Client: Which surface of the target, a bacterial 7-methyl-GTP pyrophosphatase, does my minibinder cover?

Consultant: It lies across two helices and their neighboring loops, a partly nonpolar patch bordered by charged side chains. The structures are models, and every effect on binding comes from a computed assessment of the interface rather than from an experiment.

Client: The target sequence is MPELILASTSPYRRQLLKGLGIEFQCVAPDVDEAAYQAEEIAPQQLAETLAFAKADAVAKQYPEAIIIGGDQLVSLDGEILGKPGNRENAIAQLTRMQGRTHELITEVCLLNPSGKPHRIADITCLSMREMLAEEISRYVDYEQPFDCAGSYKIESAGISLFEKIETEDFTAITGLPLMKLSKELISLGINIPNH

My starting design is SRRAAVAKLLERVQEGMDDEVYIHVADALLQARSDGDYENVRRFLERQVGEELAEDDDPDDEEFDRLYGRLRARAEERRRR

Folding the sequences together gives this model.
């Protein structure tokens, strides 16, 4: 059975994949993600391109392995929302997002040495409730989500910001769409769990 | 619009707006990029003050530049504390 590699440094993706009860290693993809940012690229197309670029970069080092690459973006009406970096930007992001629906776009590229790349995608629609200014300030001061795209952590207090979340696979919210991913890995001969 | 949202915010500051509401609206306006963003910020402001705001004409270019400069300066002052 070929070696399985997660092309990611994300502890969340590592933990998700580990939960399937399979062996794999993590290798940091050497990809300049800023170089792929273009004003005219659609958010989903960018995420797909970056997922492939990450998997491809690692596949060059491990040509006989199965490689999982991924990327995840927050999109508000087509605008990619990045990490706010500080309190004031986090408040501003949440003020723009409250009362609206945004998309969490998760793209995965599964490369294997004997076949064509497999694309796996999830789009989660998240509808944020209307909020008062002090509610936003209280959340930001508690969560301090300065390294979180969209200024929230759904796995912590951020769930309280939403009135509706629509997804086919809730694990995609955390970083990998495990339902579709595990189906593809099984089709490649990986027992899940491998016990 | 961007101009209408900025003008309305500055009108409310003159009427004694809560500093917390001002900061939230100002910071959001500085990030906003589309008419949809500006309309959302306007509705947010309306919810904070509990009333619908008039849909008056946008300020002209000269008035807007002055108003926007004041908004930016006040946001920068807040960051220094």
């Amino acid at each position: 059975m070929p070696e399985l590699i997660l092309a990611s440094t994300s502890p969340y993706r590592r933990q998700l994949l580990k939960g399937l009860g399979i062996e794999f290693q993590c290798v940091a993809p050497d990809v300049d993600e800023a170089a792929y940012q273009a004003e005219e690229i659609a958010p989903q197309q960018l995420a797909e391109t970056l997922a492939f670029a990450k998997a491809d970069a690692v596949a060059k080092q491990y040509p006989e392995a199965i490689i999982i690459g991924g990327d995840q973006l927050v999109s508000l009406d087509g605008e990619i929302l990045g990490k706010p970096g500080n309190r004031e930007n986090a408040i501003a992001q949440l003020t723009r997002m409250q009362g609206r629906t945004h998309e969490l776009i998760t793209e995965v590229c599964l490369l294997n040495p004997s076949g064509k790349p497999h694309r796996i995608a999830d789009i989660t629609c998240l509808s944020m409730r209307e909020m008062l200014a002090e509610e936003i300030s209280r959340y930001v001061d508690y969560e301090q989500p300065f390294d979180c795209a969209g200024s929230y952590k759904i796995e912590s207090a951020g769930i309280s910001l939403f009135e509706k979340i629509e997804t086919e696979d809730f694990t995609a919210i955390t970083g990998l769409p495990l339902m579709k991913l595990s189906k593809e890995l099984i089709s490649l001969g990986i027992n899940i769990p491998n016990h | 619009s961007r101009r209408a949202a900025v003008a309305k915010l500055l009108e409310r500051v003159q009427e004694g707006m809560d500093d917390e509401v001002y900061i939230h609206v100002a910071d959001a306006l500085l990030q906003a990029r589309s008419d949809g963003d500006y309309e959302n910020v306007r509705r947010f402001l309306e919810r904070q003050v509990g009333e619908e705001l008039a849909e008056d004409d946008d300020p002209d270019d000269e008035e807007f530049d002055r108003l926007y400069g004041r908004l930016r300066a006040r946001a920068e002052e807040r960051r220094r504390r």

What does D27F do?

Consultant: It ranks far higher and becomes the incumbent. Asp27, on the binder's second helix, touches only the target's Ala92, while Phe27 rests against Glu88 as well. The ring probably covers this stretch of helix better than a short carboxylate, and it removes a negative charge near Glu88. The binder's Gln31 also gains contact with the target's Arg96, and its Asn40 a hydrogen bond to the backbone of Gln98.

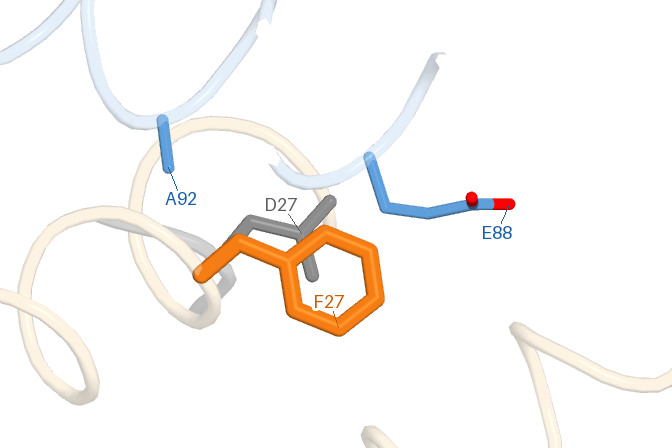
D27F beside Glu88 and Ala92, with the old side chain gray, the new one orange and target residues blue. The close-ups each come from a single predicted structure, whose polar contacts are dashed; the text goes by what most predictions agree on, which may be fewer bonds.

Client: With Phe27 in place, what about Q31E + F44W + Q48N?

Consultant: That ranks far lower, with no reliable docking. In the incumbent, Phe44 on the third helix nestles among the target's Thr95, Gln98, Leu132, Ala133 and Ile136. The binder's Gln31 and Gln48 hydrogen-bond to the target backbone at Asn89 and Ala133, respectively. Tryptophan may be too bulky, asparagine too short, or glutamate unsuitable because it cannot donate a hydrogen bond.

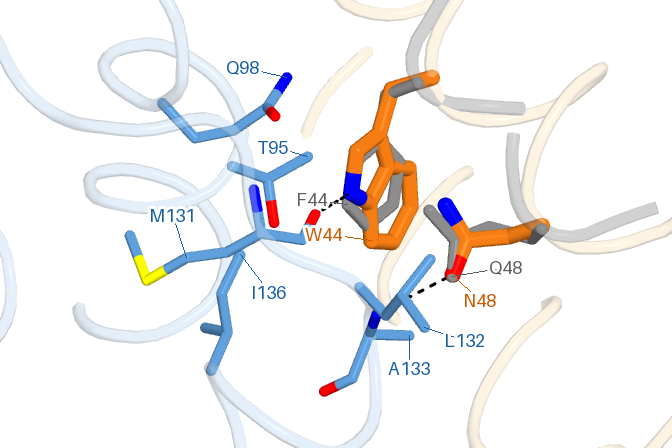
F44W + Q48N near the target's Thr95, Gln98, Leu132, Ala133 and Ile136.

Client: And F27H + D37E + R47E?

Consultant: It ranks far lower, and its placement is uncertain. Besides losing the phenyl ring, it lengthens Asp37, which forms salt bridges with the target's Arg96 and Arg100. It also reverses the charge of Arg47, the partner of the target's Glu130. Repulsion there is plausible, but the three effects cannot be separated.

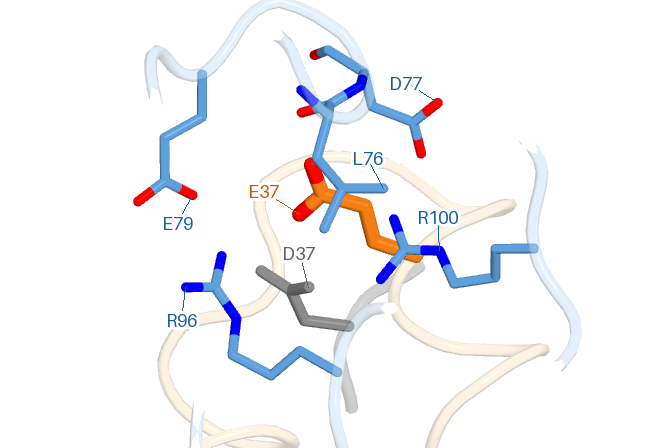
D37E laid onto the earlier pose, near the target's Glu79, Arg96 and Arg100.

Client: How does A32F + R47K + R79H fare?

Consultant: Far lower in rank, without a dependable complex. In the incumbent, loop residue Ala32 grazes the target's Arg96, and Arg79 leans on its Glu88. Lysine keeps the charge at binder position 47, but may not span both Glu130 and Gln98 as arginine does. Either of the other replacements could also be responsible.

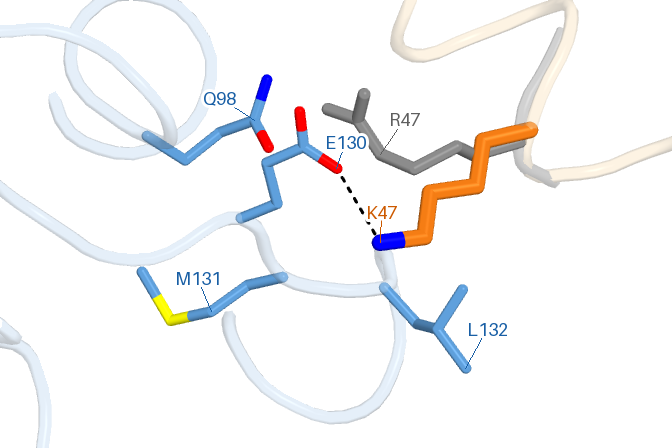
R47K near the target's Gln98, Glu130, Met131 and Leu132.

Client: What about A28V + F44Y?

Consultant: The pair ranks far lower and finds no convincing position. The binder's Ala28 and Phe44 both lie against the target's Thr95. An added branch or hydroxyl could crowd that shared spot.

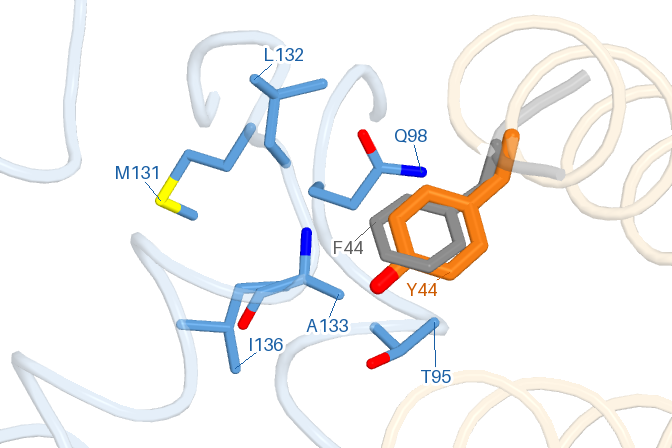
F44Y among the target's Thr95, Gln98, Leu132, Ala133 and Ile136.

Client: Suppose it is Q31N + F44R + Q48Y.

Consultant: This variant ranks far lower, with its binding mode unresolved. It shortens one glutamine that bonds to the target backbone, swaps the other for a ring, and puts a charge in Phe44's largely nonpolar seat. Any of these could be costly.

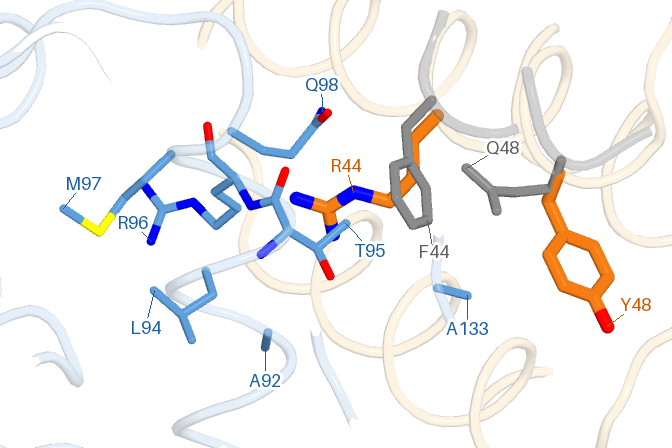
F44R + Q48Y laid onto the earlier pose, near the target's Thr95, Arg96, Gln98 and Ala133.

Client: Does V41I alone matter?

Consultant: On this incumbent it ranks far lower, and no trustworthy pose emerges. Val41, on the third helix, has no consistent contact with the target, so the contacts do not explain the drop.

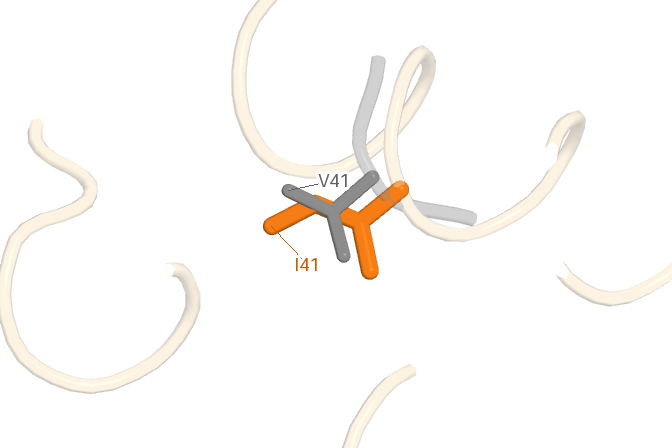
V41I laid onto the earlier pose, with no target residue close enough to draw.

Client: How about V21L + Q31Y + R33K?

Consultant: Its rank is far lower and its docking unclear. The binder's Val21 only brushes the target's Ala133, while Arg33, in a loop, pairs with the target's Glu79. Lysine keeps that charge, but tyrosine may not reproduce Gln31's hydrogen bonds to Asn89 and Arg96. No replacement is singled out.

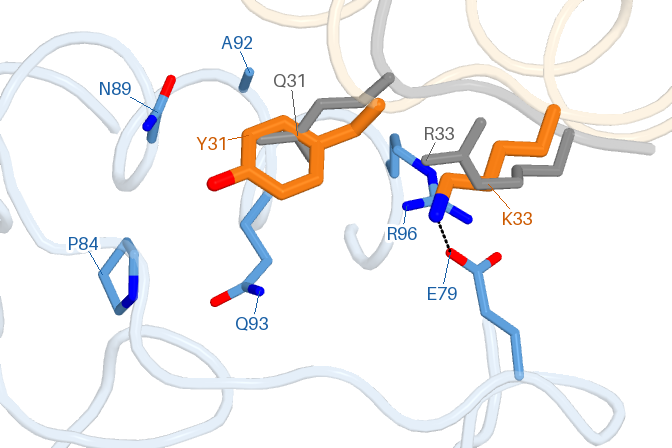
Q31Y + R33K near the target's Glu79, Asn89, Ala92 and Arg96.

Client: And Q31L + Q48E?

Consultant: They rank far lower, leaving no credible arrangement to inspect. Neither new side chain can donate a hydrogen bond, so the loss of one or both glutamines' links to the target backbone is a reasonable guess.

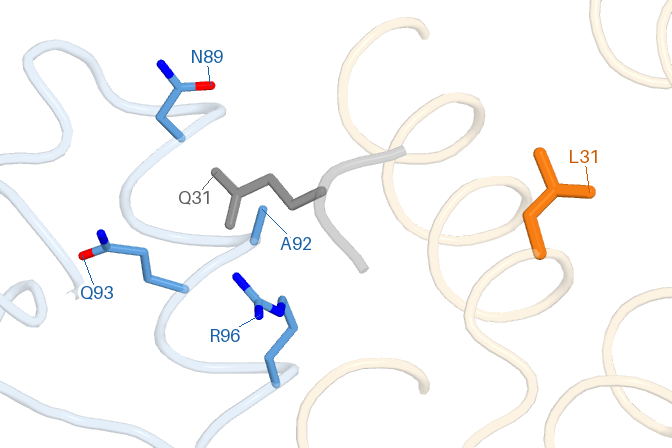
Q31L laid onto the earlier pose, near the target's Asn89, Ala92, Gln93 and Arg96.

Client: What happens with D37N?

Consultant: It ranks far lower, and the model cannot place it confidently. Asparagine keeps the size of the binder's Asp37 but removes its charge. That suggests the salt bridges to the target's Arg96 and Arg100 outweigh any repulsion from nearby Glu79.

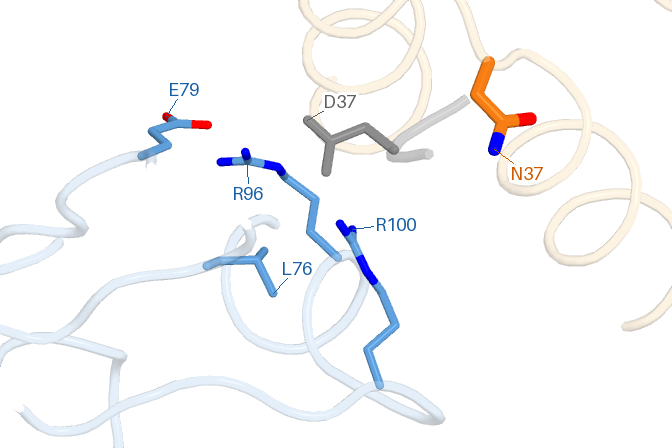
D37N laid onto the earlier pose, near the target's Glu79, Arg96 and Arg100.

Client: What does A28R bring?

Consultant: A far lower rank and no settled pose. The methyl of the binder's Ala28 sits directly against the target's Thr95. A long, charged side chain probably lacks room there.

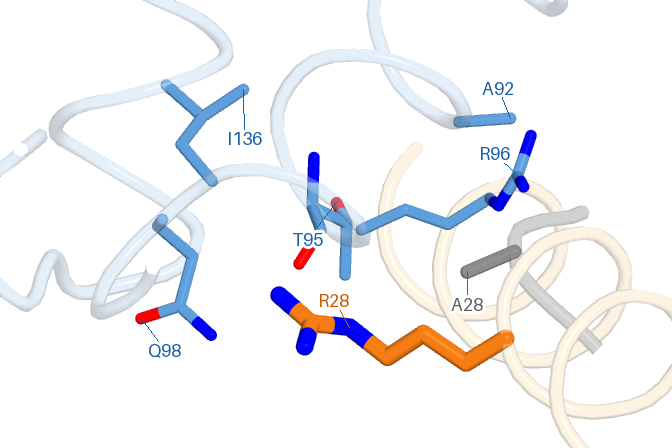
A28R laid onto the earlier pose, near the target's Ala92, Thr95 and Arg96.

Client: And A28L + R33T + R79H?

Consultant: That too ranks far lower, with doubtful placement. Leucine fits the idea of crowding at binder position 28, like valine and arginine. However, Thr33 also gives up the salt bridge to the target's Glu79, and His79 may not reach its Glu88.

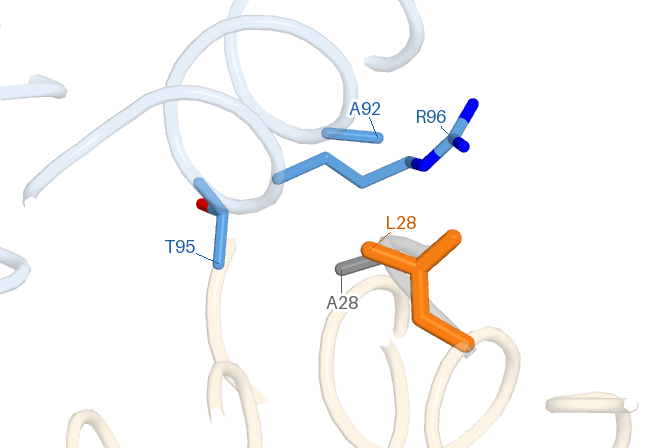
A28L near the target's Ala92, Thr95 and Arg96.

Client: What about V21L by itself?

Consultant: It ranks lower. Like valine, Leu21 just skims the target's Ala133, so the extra bulk adds little. The binder's Glu20 gains a salt bridge to the target's Arg87, while its Arg79 loses contact with Glu88. These shifts offer no clear explanation.

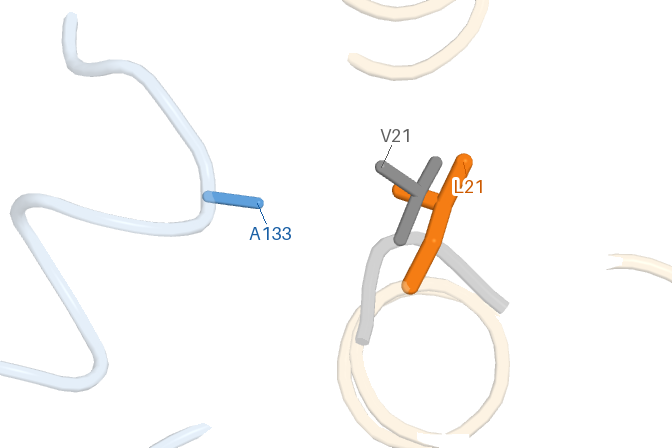
V21L beside the target's Ala133.

Client: How does H24Q compare?

Consultant: It ranks lower than the incumbent. On the second helix, Gln24 keeps histidine's contacts with the target's Ile91 and Ala133, including the backbone hydrogen bond. It loses the contact with Ile136 and the hydrogen bond to Ser137. The binder's Val21 moves closer to Ala133, but its Gln31 stops bonding to Arg96. Histidine's ring seems better able to pack and bond in both directions at once.

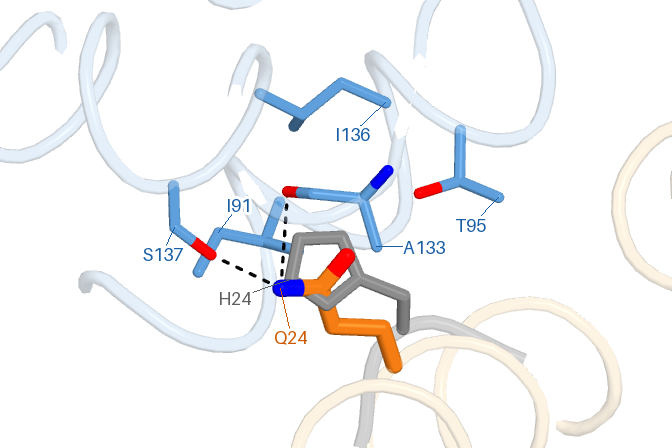
H24Q among the target's Ile91, Ala133, Ile136 and Ser137.

Client: What about A7I + I23E + A75V?

Consultant: This ranks higher and takes over as the incumbent. Binder positions 7 and 23 make no steady target contact before or after, and Val75, on the fourth helix, only grazes the target's Glu88. The binder's Gln31 now touches Gln93 and bonds to its backbone, and Asp37 settles against Arg96, though Arg79 no longer rests on Glu88. The gain may be indirect, and no single replacement can claim it.

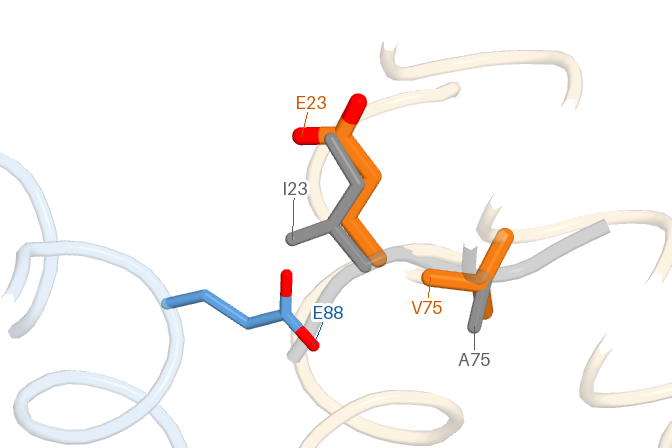
A75V + I23E, with the target's Glu88.

Client: And V41I on this incumbent?

Consultant: It ranks about level, so Val41 stays. Neither side chain engages the target consistently. The earlier drop evidently depends on the surrounding sequence or reflects uncertainty in the prediction.

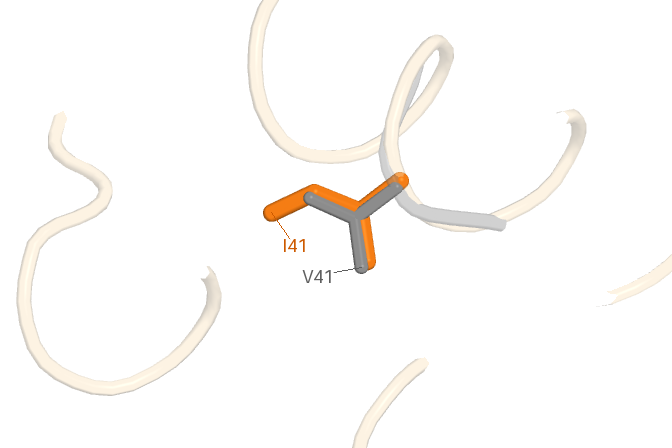
V41I, with no target residue close enough to draw.

Client: What does E39R + V49I do?

Consultant: It ranks higher, and both replacements are kept. These third-helix positions have no stable target contact in either form. Altered surface charge or packing within the binder might help, but the contacts do not account for it.

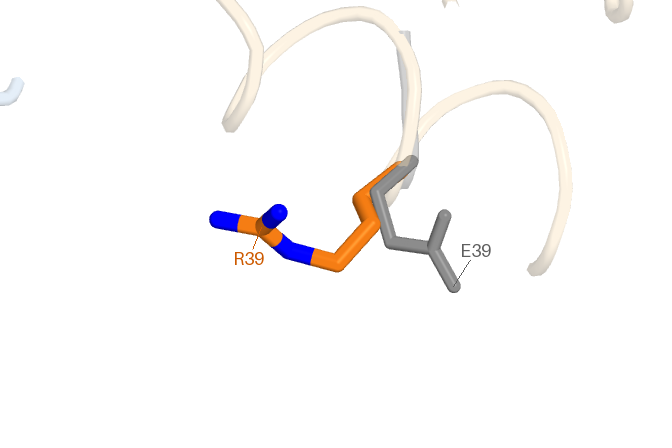
E39R, with no target residue near enough to show.

Client: Which design is best overall?

Consultant: The one carrying A7I + I23E + D27F + E39R + V49I + A75V. It ranks far higher than the start, and its interface is predicted with confidence.

Its sequence is SRRAAVIKLLERVQEGMDDEVYEHVAFALLQARSDGDYRNVRRFLERQIGEELAEDDDPDDEEFDRLYGRLRARVEERRRR

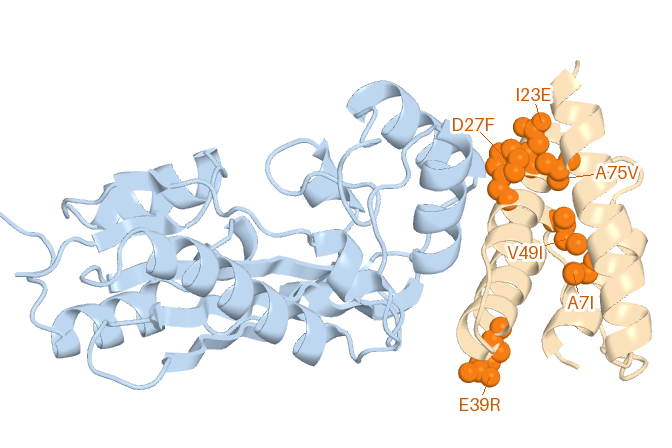
The final complex, with the target pale blue, the binder pale orange and the changed side chains as orange spheres.

Client: So what does this target want from a binder?

Consultant: The predictions favor a close-fitting center with polar partners around it. On the binder's second helix, that means Phe27 over the target's Glu88, Ile91 and Ala92, a small Ala28 against Thr95, and His24 reaching Ala133, Ile136 and Ser137. Asp37 supplies a negative charge for the target's Arg96 and Arg100.

The best design also keeps Phe44 in the nonpolar patch, Gln31 and Gln48 bonded to the target backbone, and Arg33, Arg47 and Arg79 facing Glu79, Glu130 and Glu88, respectively. These change only in combinations, so their individual importance is less certain. Its Glu20 and Asn40 add hydrogen bonds but are never varied.

The predictions argue against bulk at binder position 28, a neutral side chain at 37, glutamine at 24, leucine at 21 and a return to aspartate at 27. Positions away from the interface can help, but their effects are hard to foresee from contacts.